Client: My target is a phosphoribosyltransferase domain-containing protein from Nitrososphaerota. The site spans a helical surface and neighboring strands and loops, and the design is a 65-residue minibinder.

Target: MTFKKEEVNEKSSPKEYCSWGEVGLLTQIVAAKIQSSNKKYDVILGITNGGIIPSRLIALQLDMDHIQFIPVRNKKLYLDEMPQLATDKKYLVVDEIYDTGETFTKVHCAMQNFDCDYAFLMRRFNDTNGNGTAFIGKILNHYKWIVFPWEQKTLS

Starting design: MDKSKYKQYSKKQFEELKKKMYERFKLFKKYLREKLGGEETEKLIKEEESVMEFVIKALELFVPN

This is the structural model for those sequences.
């Protein structure tokens, strides 16, 4: 006997608020993992807009000052607004959370001819897909909507 | 026009972000005081404000003139 789950989106989705303190801690964890890897990067690429603050904070921890941005709006990657990339550079692509992987897949495809690794403050569920090099601050084992401290109220 | 800057945060965009961060934090403080209250809440708010101010300073140093 299986229970039919109530399929209601009219209820407010449960939320978990990420504090500034947690952002700072997750940044330190990610930076420490990168440092332990002994990998070096030439440029940080923050995925907009969520990756702006994590990019700057990780750059500070790694003593880096070259940051550029990957333009993503409404889950669409704007290839014509991409910064000029070079095949002899190594990139660290940064965002605040890896959720469904939809944005990641588009960015990864765009980066396929370039040398890059990824960093996220949070990842929803740890799958074993073949990227190999993604630095993660914290694994989430739930479906709650994460509200970061730079985000507006969640309703629009 | 200087293309090296088209992907960087402008000073105007930074000031708008900073304003929104302060407004958001004001609402956050009000919410915490109403829900929890007490001395530990004020300690938490002070710690949160300290990290937010550090982030703002870090962003300010990154913004071109």
């Amino acid at each position: 006997m299986t229970f039919k789950k109530e399929e209601v989106n009219e209820k407010s989705s449960p939320k978990e608020y990420c504090s500034w303190g947690e952002v700072g801690l997750l940044t330190q964890i990610v930076a420490a993992k990168i440092q332990s890897s002994n990998k070096k990067y030439d440029v940080i690429l923050g995925i907009t807009n969520g990756g702006i603050i994590p990019s700057r904070l990780i750059a500070l921890q790694l003593d880096m000052d070259h940051i550029q941005f990957i333009p993503v709006r409404n889950k669409k990657l704007y290839l014509d607004e991409m910064p000029q990339l070079a095949t002899d550079k190594k990139y660290l692509v940064v965002d605040e959370i890896y959720d469904t992987g939809e944005t990641f897949t588009k960015v990864h495809c765009a980066m396929q001819n370039f040398d890059c690794d990824y960093a996220f403050l949070m990842r929803r569920f740890n799958d074993t897909n073949g990227n190999g090099t993604a630095f993660i601050g914290k694994i989430l084992n739930h479906y709650k909507w994460i509200v970061f401290p730079w985000e507006q109220k969640t309703l629009s | 026009m200087d293309k090296s800057k088209y992907k960087q945060y402008s000073k105007k965009q930074f000031e708008e972000l900073k304003k929104k961060m302060y407004e958001r934090f004001k609402l956050f403080k009000k919410y915490l005081r109403e829900k929890l209250g007490g001395e530990e809440t004020e300690k938490l708010i002070k710690e949160e404000e300290s990290v937010m101010e550090f982030v703002i300073k870090a962003l300010e140093l990154f913004v071109p003139n």

Consultant: All structures and outcomes here are model predictions, untested by experiment. The binder starts with Met21, Val51, Met52 and Val55 gathered around target Trp20, while its Glu48 hydrogen-bonds to the backbone there. Further along its second helix, Leu59 and Phe62 lie against target Arg56.

Client: I'm deciding whether to order L36Y/M52A/F62M. Does it bind better or worse than the start?

Consultant: Far worse, by prediction, with no reliable binding pose. Binder Leu36 has no steady contact, but Met52 touches target Trp20, and Phe62 meets target Arg56, Ile67 and Phe69. Lost packing is plausible, though no single substitution can be blamed.

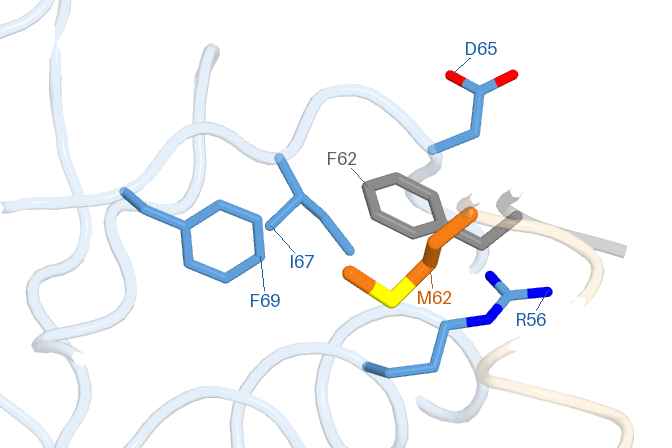
F62M, with the old side chain gray, the new one orange, and target Arg56, Asp65, Ile67 and Phe69 blue. These views use one predicted model apiece and draw its polar contacts as dashes; only those that persist from model to model count as bonds in the text.

Client: Is the Y6H/E48P variant a stronger binder?

Consultant: No, it's predicted to be much weaker and cannot be placed confidently. Binder Tyr6 has no steady contact, whereas Glu48 hydrogen-bonds to target Ser19 and the backbone of Trp20 and Gly21. Proline cannot replace those bonds and tends to disrupt helices, making it the likelier culprit.

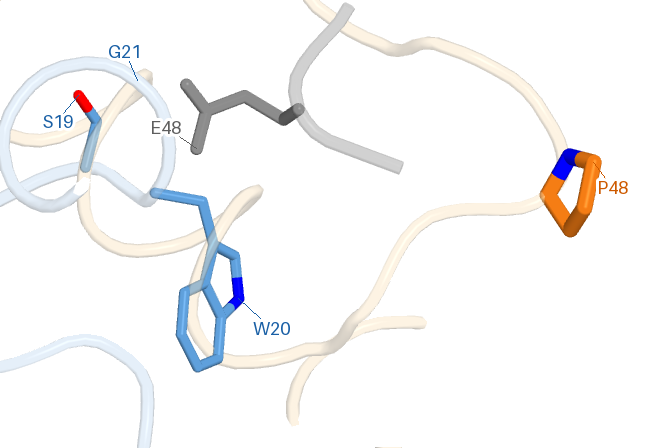
E48P laid onto the earlier pose, beside target Ser19, Trp20 and Gly21.

Client: What outcome is expected for L27E?

Consultant: Likely improved, so it carries forward. Binder Leu27, in the first helix, has no steady contact, and Glu27 only grazes target Gln152. The benefit may be indirect: binder Phe28 and Tyr31 now reach target Tyr17, and Phe28 also meets Ser19, although binder Phe54 leaves target Leu57.

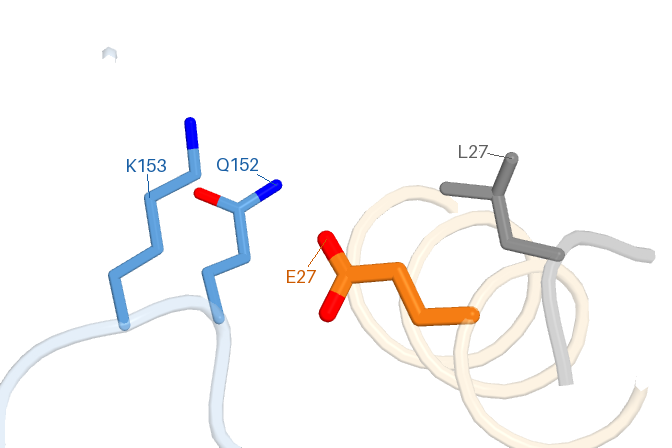
L27E with target Gln152 and Lys153.

Client: Y6N/L17A/M52A: good idea or bad for binding?

Consultant: Bad; predicted binding falls far below the best design so far, with no dependable pose. Beforehand, binder Tyr6 touches target Asp65, Leu17 brushes target Ile52, Ile53 and Trp150, and Met52 rests on target Trp20. Both variants containing M52A fare badly, suggesting that the methionine matters without isolating it.

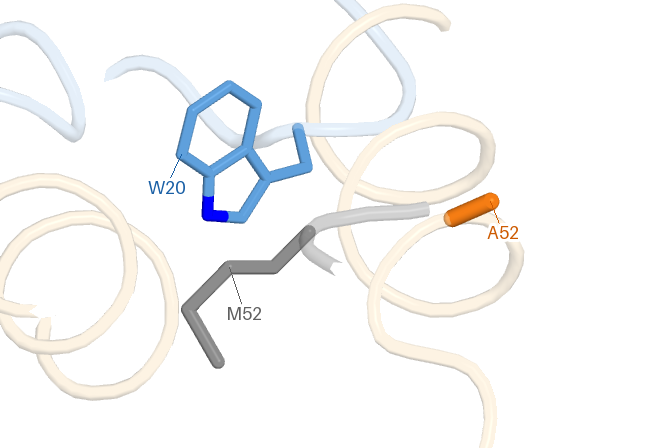
M52A laid onto the earlier pose, beside target Trp20.

Client: Would R24W/V55H bind better or worse?

Consultant: Worse; modelled binding drops. Replacing binder Arg24 with tryptophan trades a hydrogen bond to the target's Glu151 backbone for one to Phe148. Binder His55 keeps target Trp20 but loses valine's contacts with Ile53 and Leu57, perhaps because a polar ring suits them poorly. Binder Ala58 also loses its backbone hydrogen bond to target Arg56. Either substitution could be responsible.

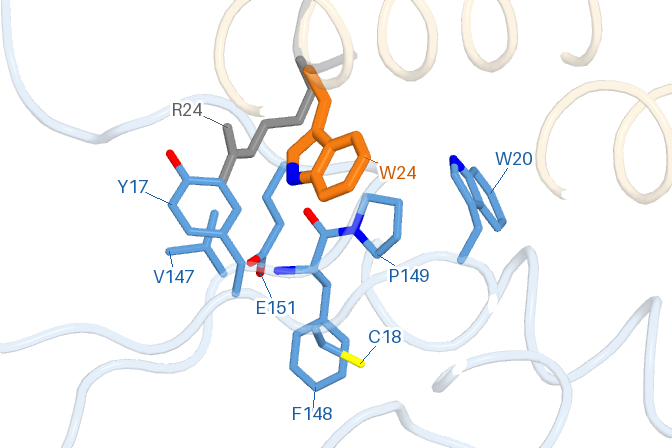
R24W among target Tyr17, Trp20, Phe148, Pro149 and Glu151.

Client: Does F62R make a stronger binder?

Consultant: No, a far weaker one is predicted, without a settled pose. Binder Phe62 lies against target Arg56 and Ile67. Arginine would put a positive charge beside another, which probably disfavors docking.

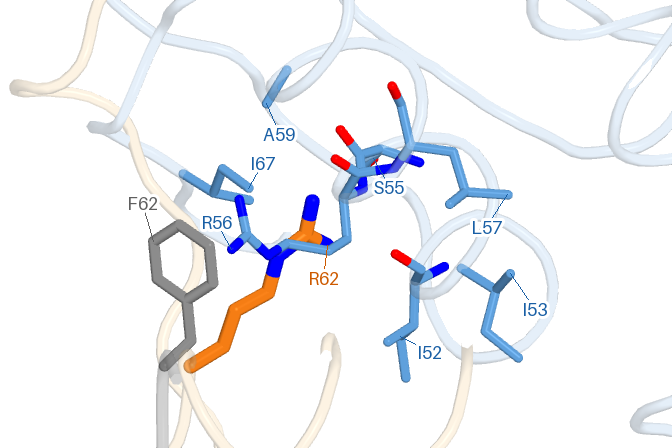
F62R laid onto the earlier pose, near target Ile52, Ile53, Arg56 and Ile67.

Client: Give me the expected outcome of V55A.

Consultant: Likely severely impaired, with no trustworthy placement. Binder Val55 sits among target Trp20, Ile53 and Leu57. Alanine favors helices, but its lone methyl group presumably leaves this hydrophobic patch underfilled.

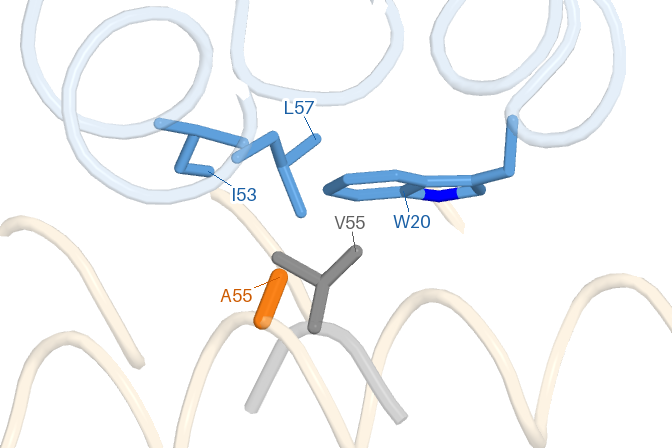
V55A with target Trp20, Ile53 and Leu57.

Client: Is Q8I/V55R a good idea?

Consultant: A bad one; computed binding drops sharply and no clear pose emerges. Binder Gln8, in the N-terminal loop, touches target Gln68 and Phe69, so changing it may contribute. Still, forcing a long, charged arginine into binder Val55's hydrophobic spot seems the greater problem.

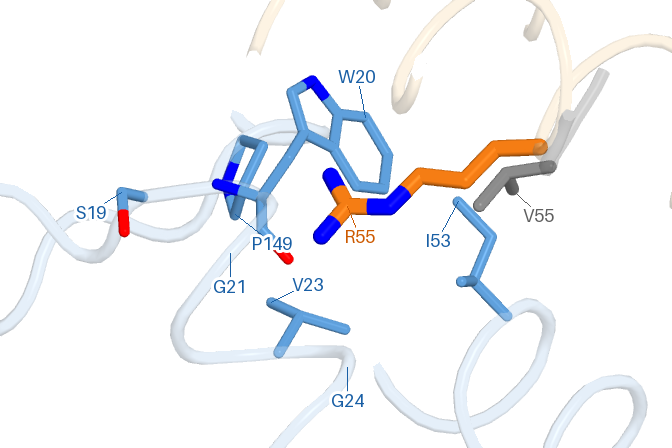
V55R laid onto the earlier pose, near target Trp20, Gly24 and Ile53.

Client: If I order M21I/E48W/M52Y, should I expect better or worse binding?

Consultant: Expect far worse, with no convincing pose. All three original binder residues touch target Trp20, and Met21 also reaches Ile53 and Trp150. Branched or bulky replacements may crowd this region, and tryptophan cannot accept Glu48's hydrogen bonds.

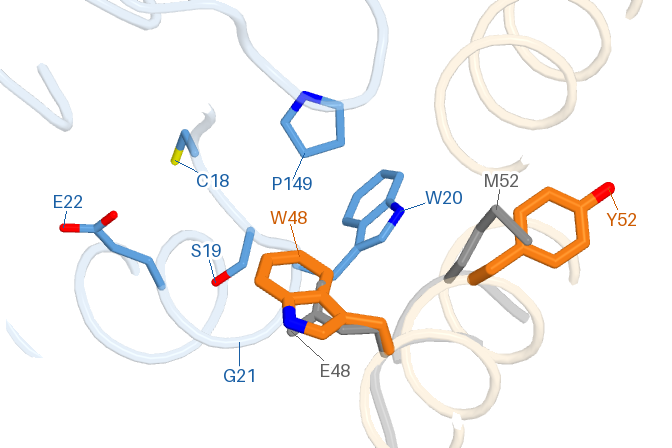
E48W and M52Y laid onto the earlier pose, near target Ser19, Trp20 and Gly21.

Client: Is E48N stronger?

Consultant: No, it's predicted to be much weaker, and its placement is uncertain. Binder Glu48 bonds to the backbone of target Trp20 and Gly21 at the start of a helix, where exposed amide groups welcome a negative charge. Asparagine, shorter and neutral, probably cannot cap that helix as well.

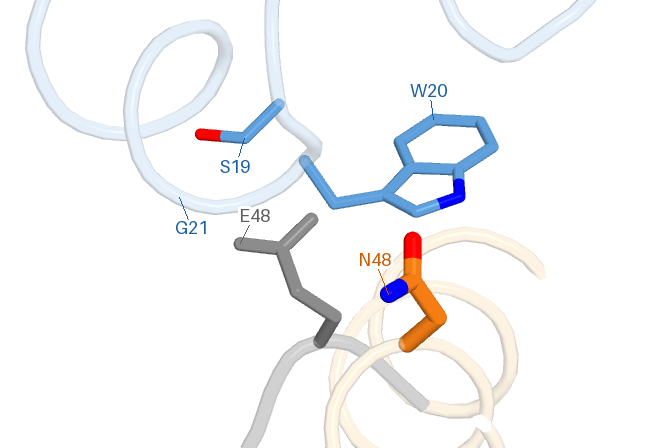
E48N with target Ser19, Trp20 and Gly21.

Client: What is the outlook for L17W?

Consultant: Likely greatly impaired, with no reliable complex. Binder Leu17 only skims target Ile52, Ile53 and Trp150, so lost contacts hardly explain it. There may simply be too little room for tryptophan.

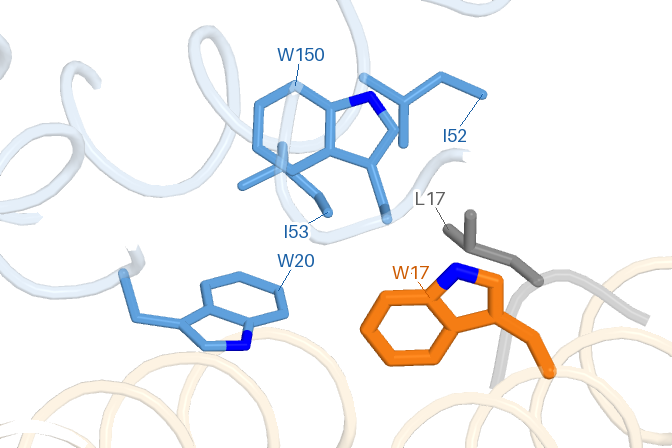
L17W with target Trp20, Ile52, Ile53 and Trp150.

Client: K5M/E27D: good or bad?

Consultant: Neither, really. Predicted binding holds steady, and the pair isn't kept. Binder Met5 loses lysine's contact with target His66, and Asp27 loses the faint one with target Gln152. Elsewhere, binder Leu17 settles against target Ile53, while binder Tyr9 and Phe28 let go of target Ile52 and Ser19, respectively. These shifts may be minor or may offset each other.

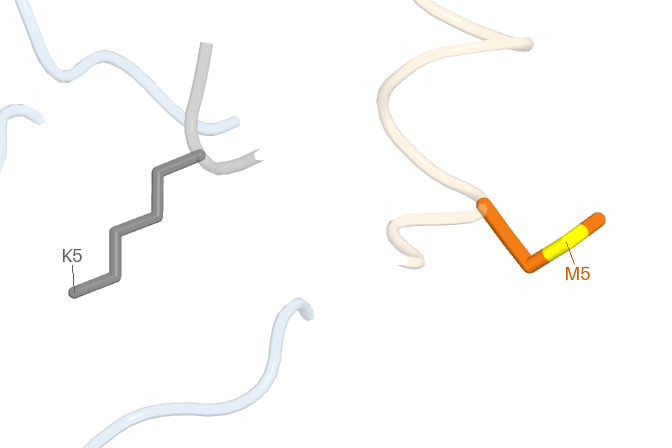
K5M with the old binder laid onto the new pose and no target residue close enough to draw.

Client: Does E23L/F62M bind better or worse than the best design so far?

Consultant: Better; predicted binding improves, and both substitutions stay. Binder Glu23 grazes target Gln152, while Leu23 has no steady contact. Binder Met62 keeps target Arg56 and meets Phe69 instead of Ile67, and binder Leu17 closes on target Ile53. Flexible methionine may fit well, though the credit can't be divided. F62M alone therefore seems unlikely to explain the L36Y/M52A/F62M result.

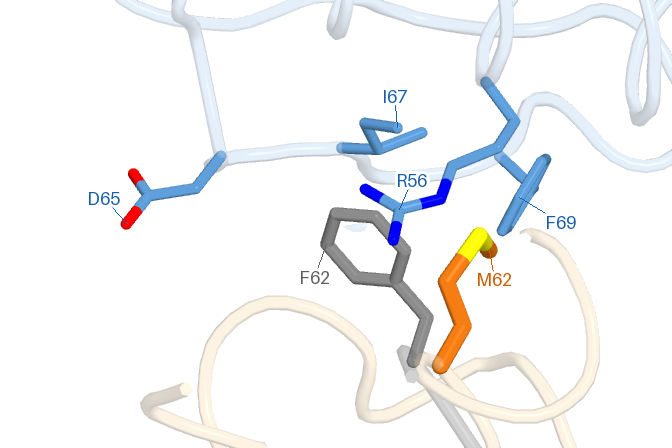
F62M with target Arg56, Asp65, Ile67 and Phe69.

Client: Is the L59F variant stronger?

Consultant: No, it's modelled as far weaker. Binder Leu59 nestles against target Ile53 and Arg56; phenylalanine loses both and touches Ile52 instead. Both side chains are hydrophobic, so shape appears to matter here.

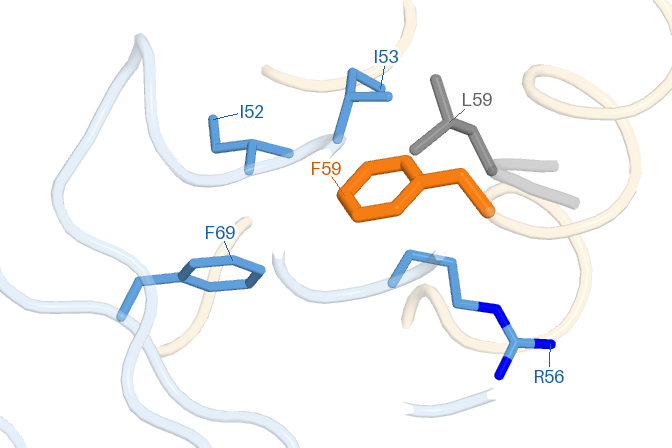
L59F with target Ile52, Ile53, Arg56 and Phe69.

Client: What should I expect from K5H/V51F?

Consultant: Likely improved, and both carry forward. Binder Val51 touches only target Trp20, while Phe51 also reaches Gly24 and Leu57, plausibly using the space glycine leaves open. Binder His5 replaces lysine's salt bridge to target Asp65 with hydrogen bonds, retaining the His66 contact and the backbone bond to Ile67. Either change could supply the gain.

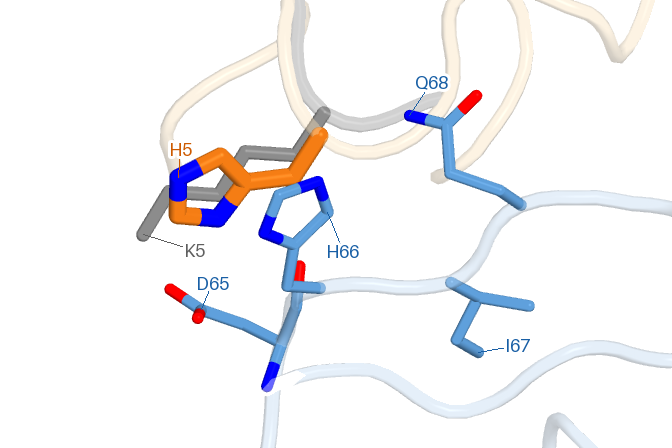
K5H with target Asp65, His66, Ile67 and Gln68.

Client: And M62E, good idea or bad?

Consultant: Bad; predicted affinity drops. Binder Glu62 forms a salt bridge with target Arg56 but gives up methionine's contact with Phe69, and binder His5 loses its hold on target Asp65. The charge pair apparently doesn't repay the lost packing and the cost of stripping water from glutamate.

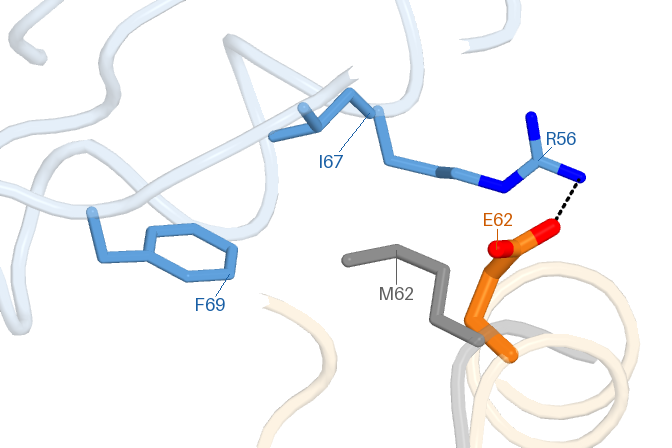
M62E with target Arg56, Ile67 and Phe69.

Client: I'm considering K7R/M21W/Y31A. Better or worse?

Consultant: Much worse in the predictions, with no credible pose. Binder Lys7 only brushes target Gln68, but Met21 fits among target Trp20, Ile53 and Trp150, and Tyr31 leans on target Tyr17. Crowding from tryptophan and lost aromatic packing could both contribute.

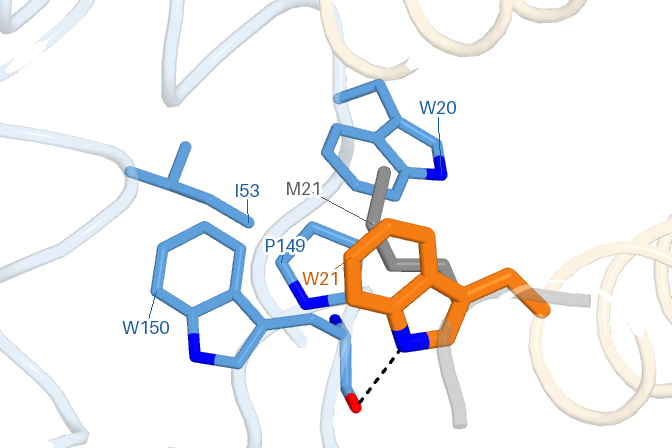
M21W with target Trp20, Ile53, Pro149 and Trp150.

Client: Is K7A/Y9L/F28Y a stronger binder?

Consultant: Yes, it's predicted to be stronger, and all three are kept. In the binder's loop, Ala7 rests on target Gln68, which lysine only brushes, and Leu9 adds target Ile52 to tyrosine's contact with Phe69. Binder Tyr28 retains phenylalanine's contacts with target Tyr17 and Ser19. Snugger loop packing may outweigh binder His5 losing target Asp65, but no substitution is isolated.

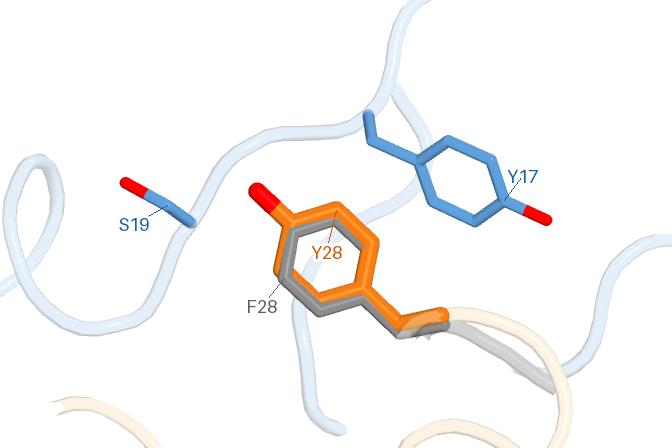
F28Y with target Tyr17 and Ser19.

Client: Which design ranks best overall?

Consultant: That variant, which differs from the start by K5H/K7A/Y9L/E23L/L27E/F28Y/V51F/F62M. It is predicted to bind far better than the start, with a confidently modelled interface.

Final design: MDKSHYAQLSKKQFEELKKKMYLRFKEYKKYLREKLGGEETEKLIKEEESFMEFVIKALELMVPN

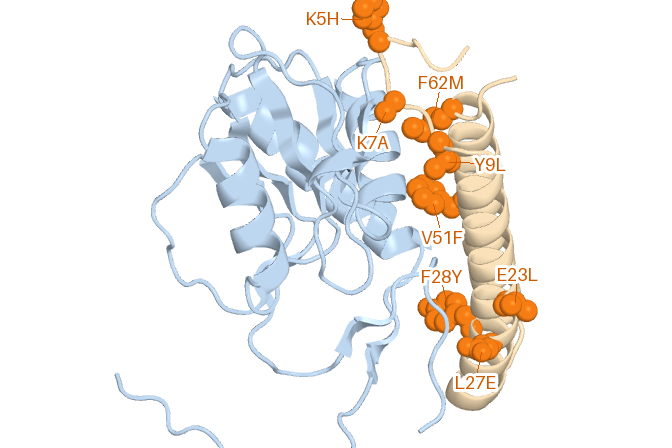
The whole final complex, with the target pale blue, the binder pale orange and side chains that differ from the start as orange spheres.

Client: So what does this target want from a binder?

Consultant: The predictions favor closely fitted hydrophobic side chains over target Trp20, Ile53 and Leu57, supplied by binder Met21, Phe51, Met52, Val55 and Leu59. Beside them, binder Glu48 offers a carboxylate to the backbone of target Trp20 and Gly21. Single substitutions support Glu48, Val55 and Leu59 directly; the others rest on combined changes.

Near target Arg56 and Phe69, they favor an uncharged, hydrophobic residue such as methionine at binder position 62, with the backbone of binder Ala58 bonding to that arginine. On the other flank, the best design has Arg24 bonding to the backbone of target Cys18, Val147 and Phe148, and aromatics at binder positions 28 and 31 against target Tyr17, contacts that appear with Glu27. Compact nonpolar residues at binder positions 7 and 9 seem to suit the target strand carrying Gln68 and Phe69.

In the binder, the predictions argue against either charge at 62, shrinking Val55 or probably making it polar, replacing Glu48, and putting large rings at 17 or 59. Extra bulk seems to help only where the target leaves room for it.